# Mutations in a minibinder against archease

The target was archease, from Archaea.

Target sequence: MKFVYLEDVATADVAFKAEGKNLNELFENAAMATAETLANTKTIKQKVIKRVSIEEEDIEQMLYAFLSEIVYLKDADLLFFSKFDVTINNGKLVARMYGEKVNDQIELRTDVKAVTMYMLKVENKKDKCCATVVLDL

Starting minibinder: GEEDEPSPRSRAALLRAYRKLQRRVREYKKEVREVKAAAENHKHNSKKAEFFLRYRSPHIERLERAIDRLEELLRQ

The predicted pose of the binder on its target:
């Protein structure tokens, strides 16, 4: 399981739980859950690459900032993404995000207003990482 | 012409983005005031409030620059 949307967590919002074998995979899967909320990622071509660098010692703050960058780029640059490569070392995240500008071929779903701190949780265990995220619509 | 020049459809999308960003900046500035006021009333900042203020201030500045870019495009 890479992620699952949660029912009845927040009536006016969307929530998901993401998993990964390590933090890199967890962040990639959480980013995919965010992107899938916005649009059908199978309809998003990988024409451009956006690079993101984030320094945060707190892993929950790092996830918040990373997912918030996806929302920012969608709002400011009209960019939608369908693939994420994440590397996290010693409180530093570097990511590549693959996508394109909005166009008639992209199947839009639900707009996301913001990533929230509400119920934001990251558990990092040796064999399994997971995160719960609530998106404000 | 979405690649070369703004079309009426492309202009409508830019206007929607512009209005959305303006609303977001107003909402975020209000949140920052509320967090600062709460911290002053409690005589300390929580770690959560400190992160929020540290993150949100540069984020608002980025959004204001994006608004300026969209404004310039819309004047053409």
């Amino acid at each position: 399981m890479k992620f699952v949307y949660l029912e009845d967590v927040a009536t006016a919002d969307v929530a998901f739980k993401a998993e990964g074998k390590n933090l890199n995979e967890l962040f990639e899967n959480a980013a995919m859950a965010t992107a899938e909320t916005l649009a059908n990622t199978k309809t998003i071509k990988q024409k451009v690459i956006k690079r993101v660098s984030i320094e945060e010692e707190d892993i929950e703050q790092m996830l918040y900032a990373f997912l918030s960058e996806i929302v920012y780029l969608k709002d400011a640059d009209l960019l939608f993404f369908s693939k994420f490569d994440v590397t996290i070392n010693n409180g530093k995240l570097v990511a590549r995000m693959y996508g394109e500008k909005v166009n008639d071929q992209i199947e839009l779903r639900t707009d996301v207003k913001a990533v929230t701190m509400y119920m934001l949780k990251v558990e990092n265990k040796k064999d399994k990482c997971c995160a719960t995220v609530v998106l404000d619509l | 012409g979405e690649e070369d020049e703004p079309s009426p459809r492309s202009r409508a999308a830019l206007l929607r983005a512009y209005r959305k960003l303006q609303r977001r900046v107003r909402e975020y500035k209000k949140e920052v005031r509320e967090v600062k006021a709460a911290a002053e009333n409690h005589k300390h900042n929580s770690k959560k409030a400190e992160f929020f203020l540290r993150y949100r201030s540069p984020h608002i500045e980025r959004l204001e620059r994006a608004i300026d870019r969209l404004e310039e495009l819309l004047r053409q």

All structures and effects on binding described here were computed, and are plausible estimates rather than measurements.

## R54H and R69W

The variant carrying R54H and R69W ranked far worse than the starting design, the first incumbent. Both mutations lay in the binder's second helix. Arg54 had formed a salt bridge with the target's Glu56 and a hydrogen bond to its Gln61, while Arg69 had paired with its Asp77. Histidine is shorter and mostly uncharged, and tryptophan is neutral, so both charge pairs were probably weakened. The variant could not be placed reliably on the target.

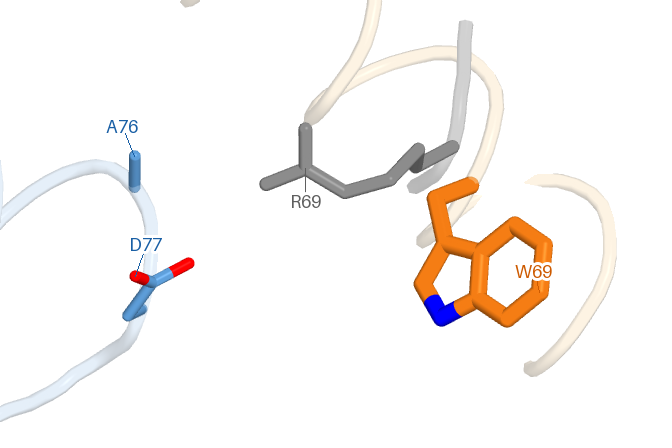
R69W beside the target's Ala76 and Asp77, with the old side chain in gray, the new one in orange and target residues in blue. Each close-up shows one of several predicted models, with close polar atoms joined by dashes; some don't hold up in repeat predictions, and the text doesn't count them.

## K48I and R62Y

Together, K48I and R62Y were predicted to impair binding severely. On the second helix, Lys48 had rested against the target's Met117, and Arg62 had paired with the target's Glu69 while lying against its Tyr72. Tyrosine cannot supply that positive charge, and isoleucine lacks lysine's reach. Either loss could have mattered, and the modelled complex was too uncertain to tell them apart.

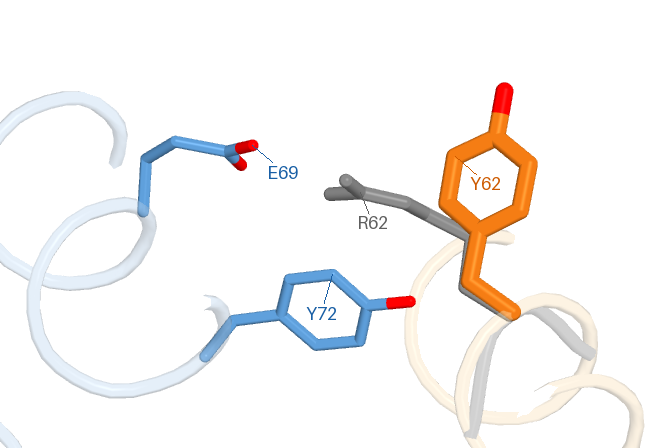
R62Y near the target's Glu69 and Tyr72, with the variant superimposed on the earlier design's pose.

## E27R and R54L

Combining E27R with R54L gave a much poorer predicted binder. Glu27, on the binder's first helix, had formed a salt bridge with the target's Lys113, a lysine that arginine would be expected to repel. Leucine at binder position 54 also removed the polar group that had engaged the target's Glu56 and Gln61. No dependable binding arrangement emerged.

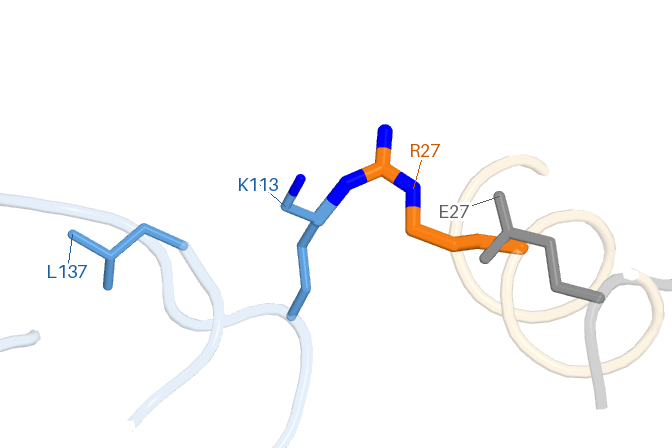
E27R with the target's Lys113 and Leu137.

## R54I and R56N

The R54I and R56N variant was predicted to bind far worse than the incumbent. Isoleucine could reproduce neither of Arg54's polar interactions. Nearby on the binder, Arg56 had hydrogen-bonded to the target's Tyr64, and asparagine might have been too short to do so. The variant's position on the target was uncertain, so these explanations rested on the old contacts alone.

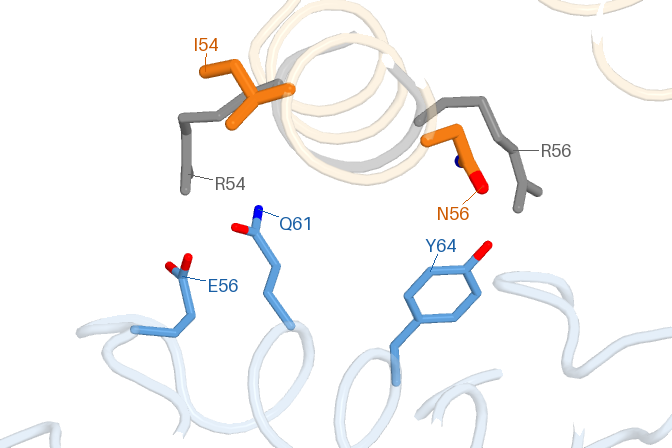
R54I and R56N alongside the target's Glu56, Gln61 and Tyr64.

## R54K and Y55N

Pairing R54K with Y55N was predicted to be highly damaging. The binder's Lys54 kept the salt bridge to the target's Glu56 but lost the hydrogen bond to its Gln61. Tyr55 had covered the target's Tyr64 and Ala65, whereas the smaller Asn55 reached only Tyr64.

Contacts on the first helix shifted too. The binder's Ala17 met the target's Leu78, Arg24 paired with the target's Asp111, and Tyr28 hydrogen-bonded to the backbone of the target's Lys113, which lost its salt bridge with Glu27. Keeping the charge at position 54 was evidently not enough in this pair, though the smaller neighbour could have been responsible.

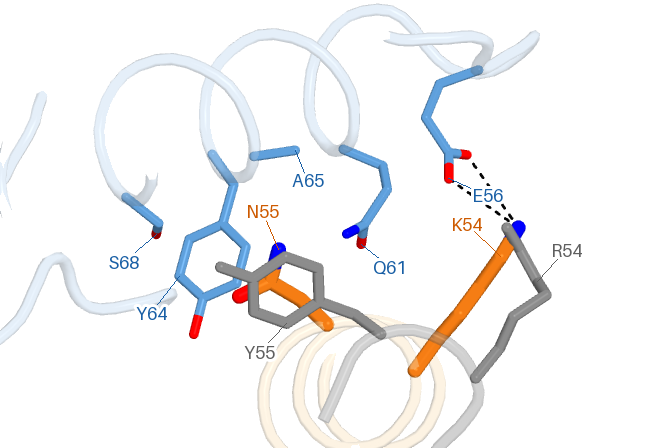
Y55N and R54K with the target's Glu56, Gln61, Tyr64, Ala65 and Ser68.

## R24W and R69Y

With R24W and R69Y, the design ranked far below the incumbent. Arg24, on the first helix, had paired with the target's Asp75, lain against its Lys113 and hydrogen-bonded to that residue's backbone, while sitting close to the like charge of its Lys74. Tyrosine at binder position 69 gave up the charge that had paired with the target's Asp77. The prediction yielded no trustworthy placement, and neither mutation could be blamed individually.

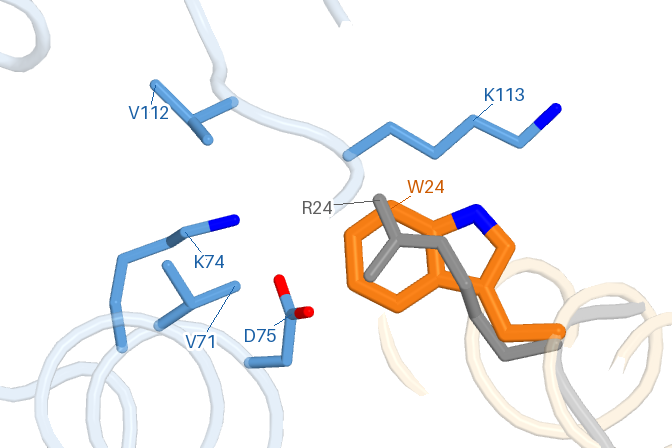
R24W among the target's Val71, Lys74, Asp75, Val112 and Lys113, with the variant overlaid on the earlier design's pose.

## R69M

On its own, R69M was predicted to impair binding greatly. The salt bridge to the target's Asp77 disappeared, and methionine found no lasting partner. A new contact between the binder's His59 and the target's Tyr72 did not compensate. Since methionine is also long and flexible, the missing charge was the likely cause, which would also fit the variants with tryptophan or tyrosine here.

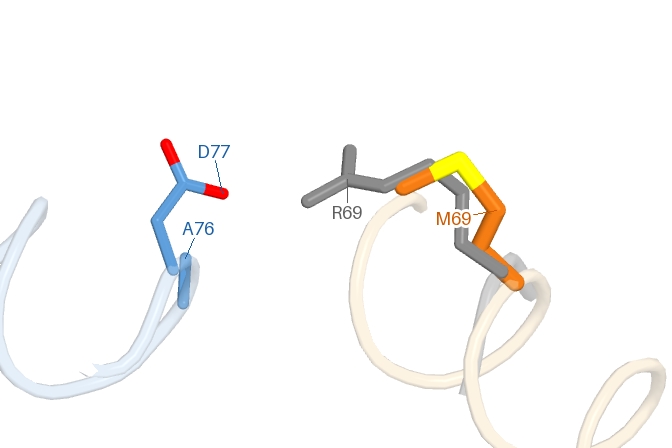
R69M next to the target's Ala76 and Asp77.

## R54L

The single mutation R54L made a far poorer predicted binder, with no reliable position on the target. Leucine could offer nothing polar to the target's Glu56 or Gln61. This suggested that the binder's Arg54 was an anchor, and that its loss could have sufficed to explain the earlier pairs that replaced it.

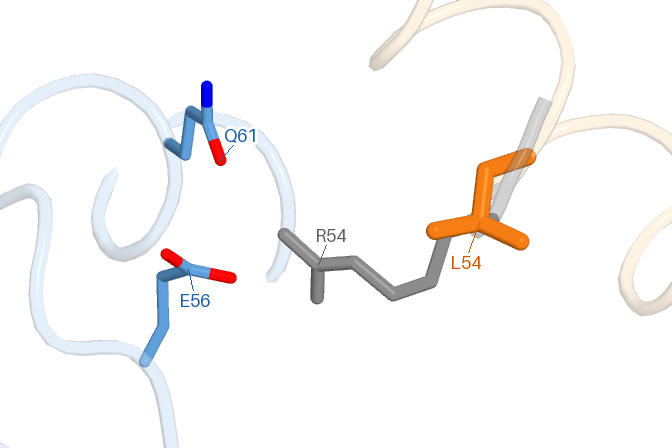
R54L facing the target's Glu56 and Gln61.

## L21H and R62M

A variant with L21H and R62M was predicted to bind much worse. Leu21, on the first helix, had nestled against the target's Asp75 and Ala76, and histidine put a polar ring in its place. Methionine at binder position 62 might still have lain against the target's Tyr72, but could not form a salt bridge with its Glu69. The complex was too uncertain to show either effect.

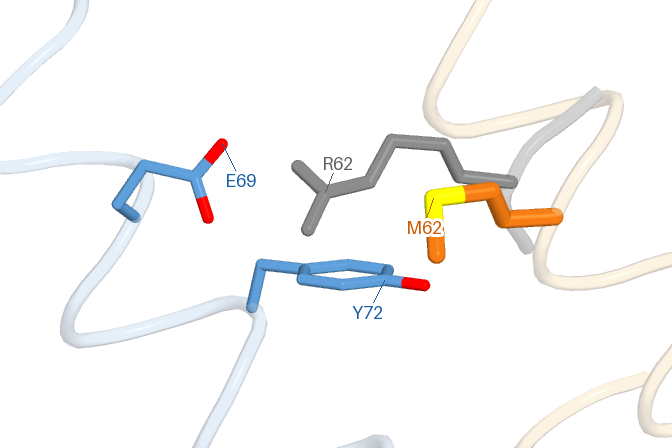
R62M with the target's Glu69 and Tyr72.

## L21H

Alone, L21H also ranked far worse than the incumbent, and its placement was again unreliable. The surface at the target's Asp75 and Ala76 apparently suited a compact aliphatic side chain better than a flat, polar ring. The preceding variant therefore said little about the binder's Arg62.

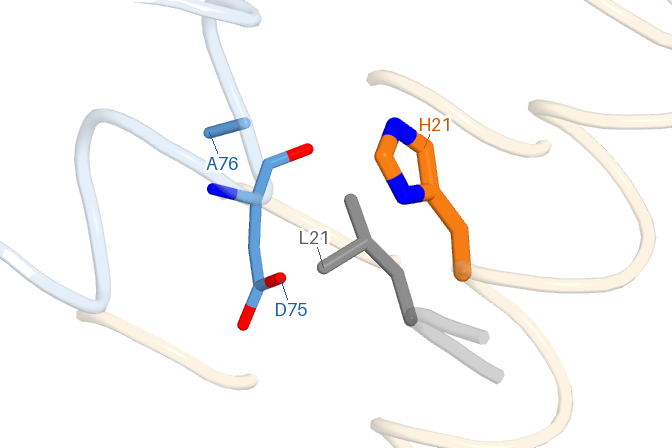
L21H against the target's Asp75 and Ala76.

## F51W

F51W was predicted to be strongly damaging. Phe51, on the second helix, had fitted against the target's Gln61, Tyr64 and Met117. Tryptophan still touched Gln61 and Met117 but lost Tyr64. The larger ring system probably could not settle into the same space, so its extra hydrophobic surface brought no benefit.

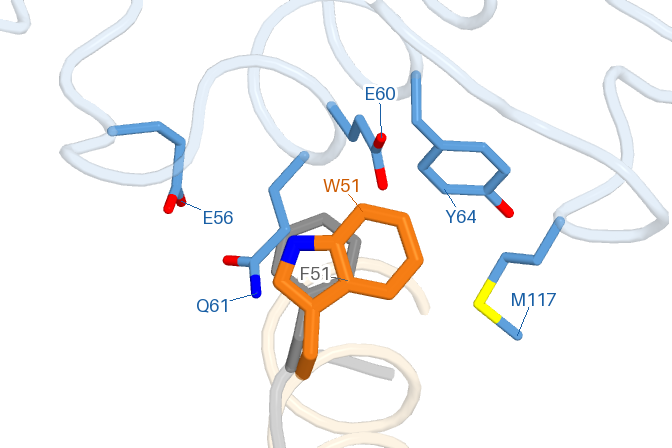
F51W amid the target's Glu56, Glu60, Gln61, Tyr64 and Met117.

## E27N and Y28E

The combination of E27N and Y28E ranked worse than the incumbent. Neutral Asn27 lost the salt bridge to the target's Lys113. The binder's Tyr28 had only grazed the target's Lys113 and Ala114, and Glu28 made no persistent contact. Moving the negative charge along the first helix thus failed to restore the pairing, although the loss of the ring might also have contributed.

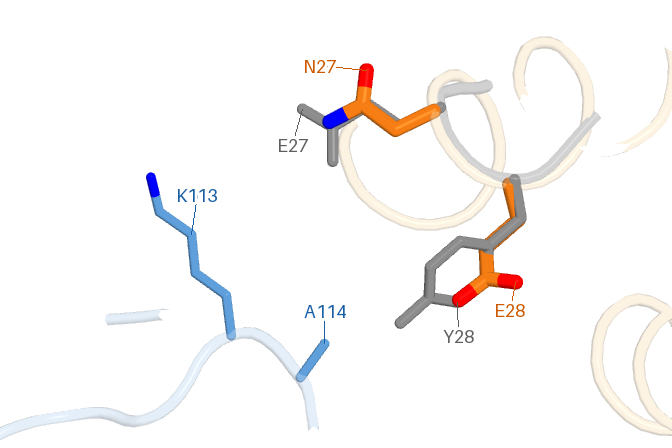
E27N and Y28E near the target's Lys113 and Ala114.

## R24A and R69M

R24A together with R69M was predicted to impair binding sharply, and gave no credible docked arrangement. Alanine was too small to keep Arg24's contacts with the target's Asp75 and Lys113. However, R69M had been highly damaging in the predictions by itself, so this variant did not show that the binder needed arginine at position 24.

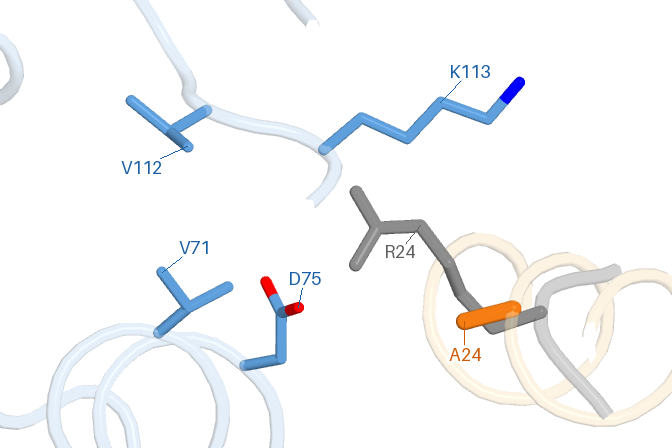
R24A with the target's Val71, Asp75, Val112 and Lys113, the variant being superimposed on the earlier design's pose.

## S10E and L70M

S10E and L70M were jointly predicted to improve binding, and the variant became the incumbent. Neither serine nor glutamate at position 10, on the first helix, kept in touch with the target. On the second helix, Leu70 had made no stable contact either, but the longer Met70 reached the target's Ala76. The binder's Tyr28 also gained a hydrogen bond to the backbone of the target's Lys113. Methionine's reach was a plausible explanation, but the mutations were not tested separately.

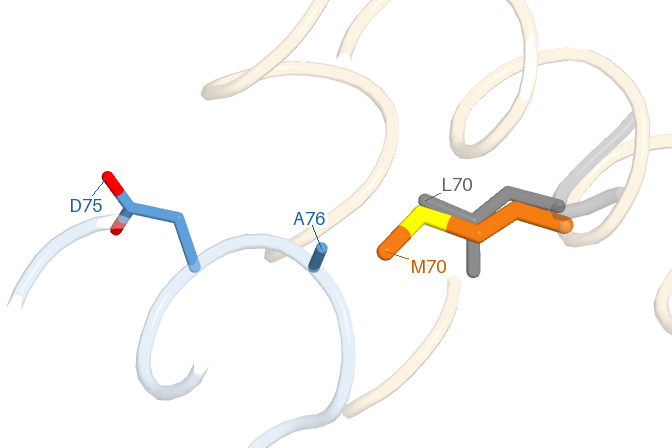
L70M beside the target's Asp75 and Ala76.

## R24Y

Added to the new incumbent, R24Y gave a better predicted binder and was carried forward. Arg24 had by then been pairing with the target's Asp75 and Asp111, still close to its positively charged Lys74. Tyrosine gave up those salt bridges but removed the repulsion and stayed against the target's Lys113. Elsewhere, the binder's Phe51 gained contact with the target's Glu56, and Arg56 regained its hydrogen bond to the target's Tyr64.

A neutral ring seemed to suit this patch of mixed charge. The earlier tryptophan and alanine variants did not contradict this, because both had also lost Arg69.

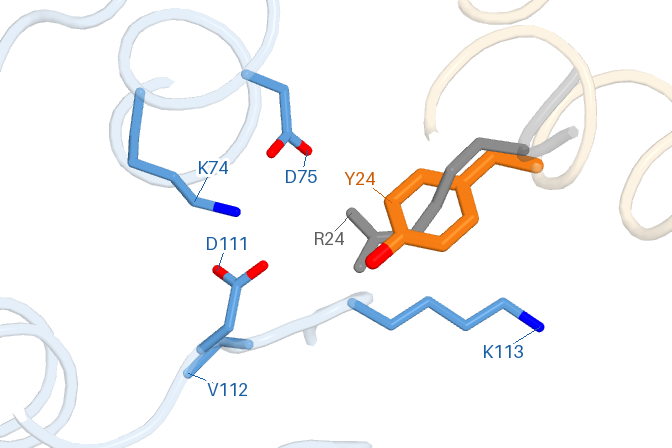
R24Y among the target's Lys74, Asp75, Asp111, Val112 and Lys113.

## F52W and R56M

The second-helix pair F52W and R56M was predicted to be advantageous, and this variant replaced the incumbent. Phe52 had made no consistent contact, and Trp52 only brushed the target's Tyr64 and Met117. Met56 lost the hydrogen bond to Tyr64 and gained nothing in its place. Meanwhile, the binder's Lys48 hydrogen-bonded to the backbone of the target's Met117, and His59 settled against the target's Tyr72. The mutated residues' own contacts hardly explained the gain, which may have come from a small adjustment of the helix.

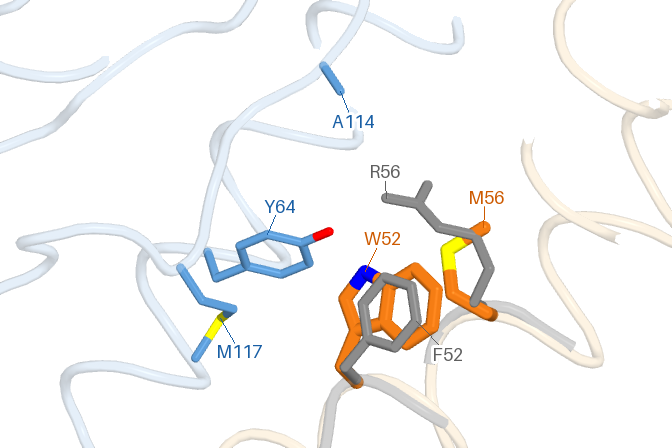
F52W and R56M near the target's Tyr64, Ala114 and Met117.

## E3N and H59Y

E3N with H59Y was predicted to be tolerated, ranking about level with the incumbent, which was retained. Binder position 3, in a loop near the N-terminus, had no regular contact before or after. On the second helix, Tyr59 lay against the target's Tyr72 as His59 had, suggesting that either ring could serve.

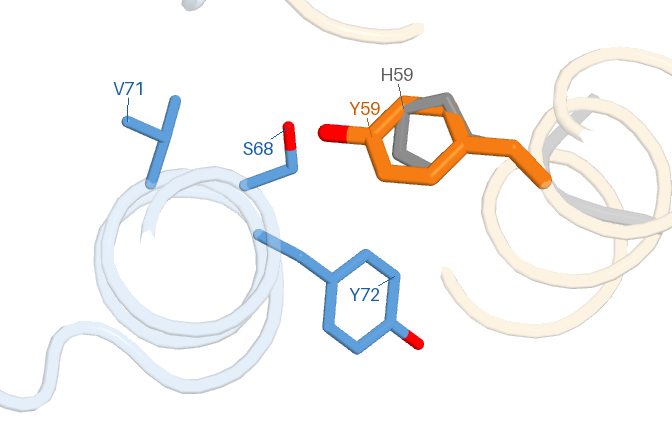
H59Y with the target's Ser68, Val71 and Tyr72.

## Y28F

Y28F was predicted to bind far worse than the incumbent. The binder's Tyr28 had rested on the target's Lys113 and hydrogen-bonded to its backbone. Phenylalanine lacks only the hydroxyl, yet the variant could no longer be placed with confidence. That hydrogen bond had probably become important for holding the first helix in position.

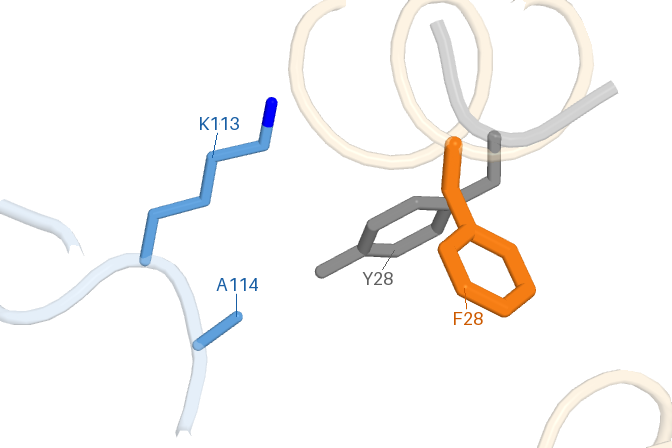
Y28F by the target's Lys113 and Ala114, with the variant overlaid on the earlier design's pose.

## E27D

E27D left predicted binding essentially unchanged and was not adopted. The shorter Asp27 preserved the salt bridge to the target's Lys113. The binder's Tyr28 no longer lay against that lysine, while Arg9 made added contact with the target's Asp104. Read alongside the arginine and asparagine variants, each of which carried a second mutation, this suggested that charge mattered more than length at position 27.

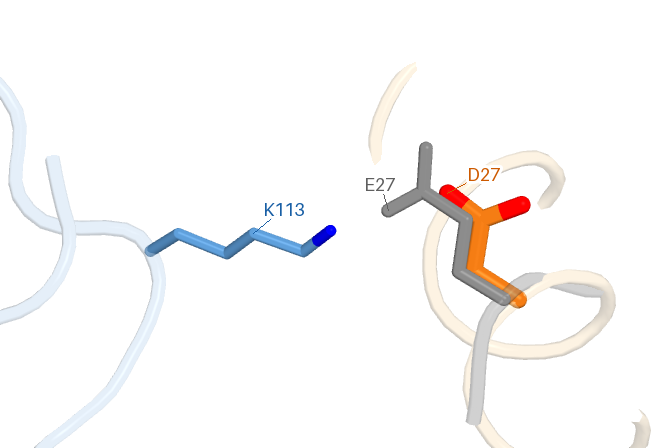
E27D opposite the target's Lys113.

## The final design

The best design overall carried S10E, R24Y, F52W, R56M and L70M. It ranked far better than the starting design, and its interface was predicted with confidence.

Final sequence: GEEDEPSPRERAALLRAYRKLQRYVREYKKEVREVKAAAENHKHNSKKAEFWLRYMSPHIERLERAIDRMEELLRQ

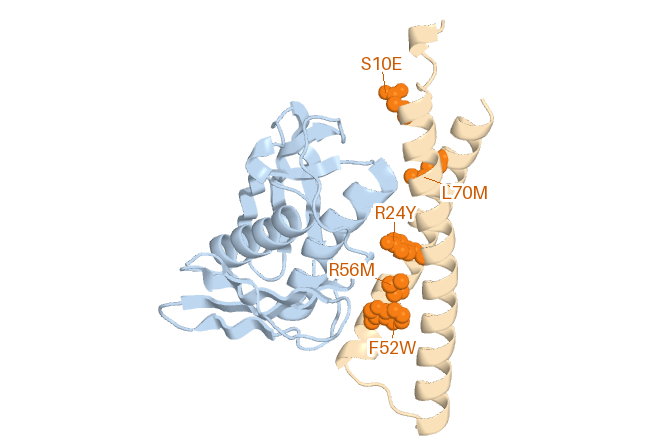
The whole final complex, with the target in pale blue, the binder in pale orange and side chains that differ from the start as orange spheres.

## What the predictions favored

On the binder's first helix, the predictions favored surrounding the target's Lys113 with a neutral tyrosine at 24, an acidic residue at 27 and a tyrosine at 28, whose hydroxyl was the likely link to the target's backbone. Leucine at 21 suited the surface at the target's Asp75. The binder's Arg9 paired with the target's Asp104, and Lys20 with its Asp75 and Asp111, though neither was mutated.

On the second helix, the clearest preferences were phenylalanine at 51, fitted among the target's Glu56, Gln61, Tyr64 and Met117, and arginine at 54 for the target's Glu56 and Gln61. Lys48 at the target's Met117, Tyr55 at its Tyr64 and Arg62 at its Glu69 and Tyr72 also carried the interface, but were changed only in pairs. A ring at binder position 59 and Leu63 covered the target's Tyr72, while Ala66 and Met70 met its Ala76. Trp52 and Met56 were favored together, for unclear reasons. Arg69 appeared important in the starting design, although its salt bridge to the target's Asp77 was not among the final contacts.

The predictions argued against histidine at binder position 21, losing the hydroxyl at 28, enlarging the ring at 51, and hydrophobic replacements at 54 or 69. Removing or reversing the negative charge at 27 also looked risky. The one salt-bridging residue whose replacement alone improved predicted binding was Arg24, which had also sat beside a like charge on the target.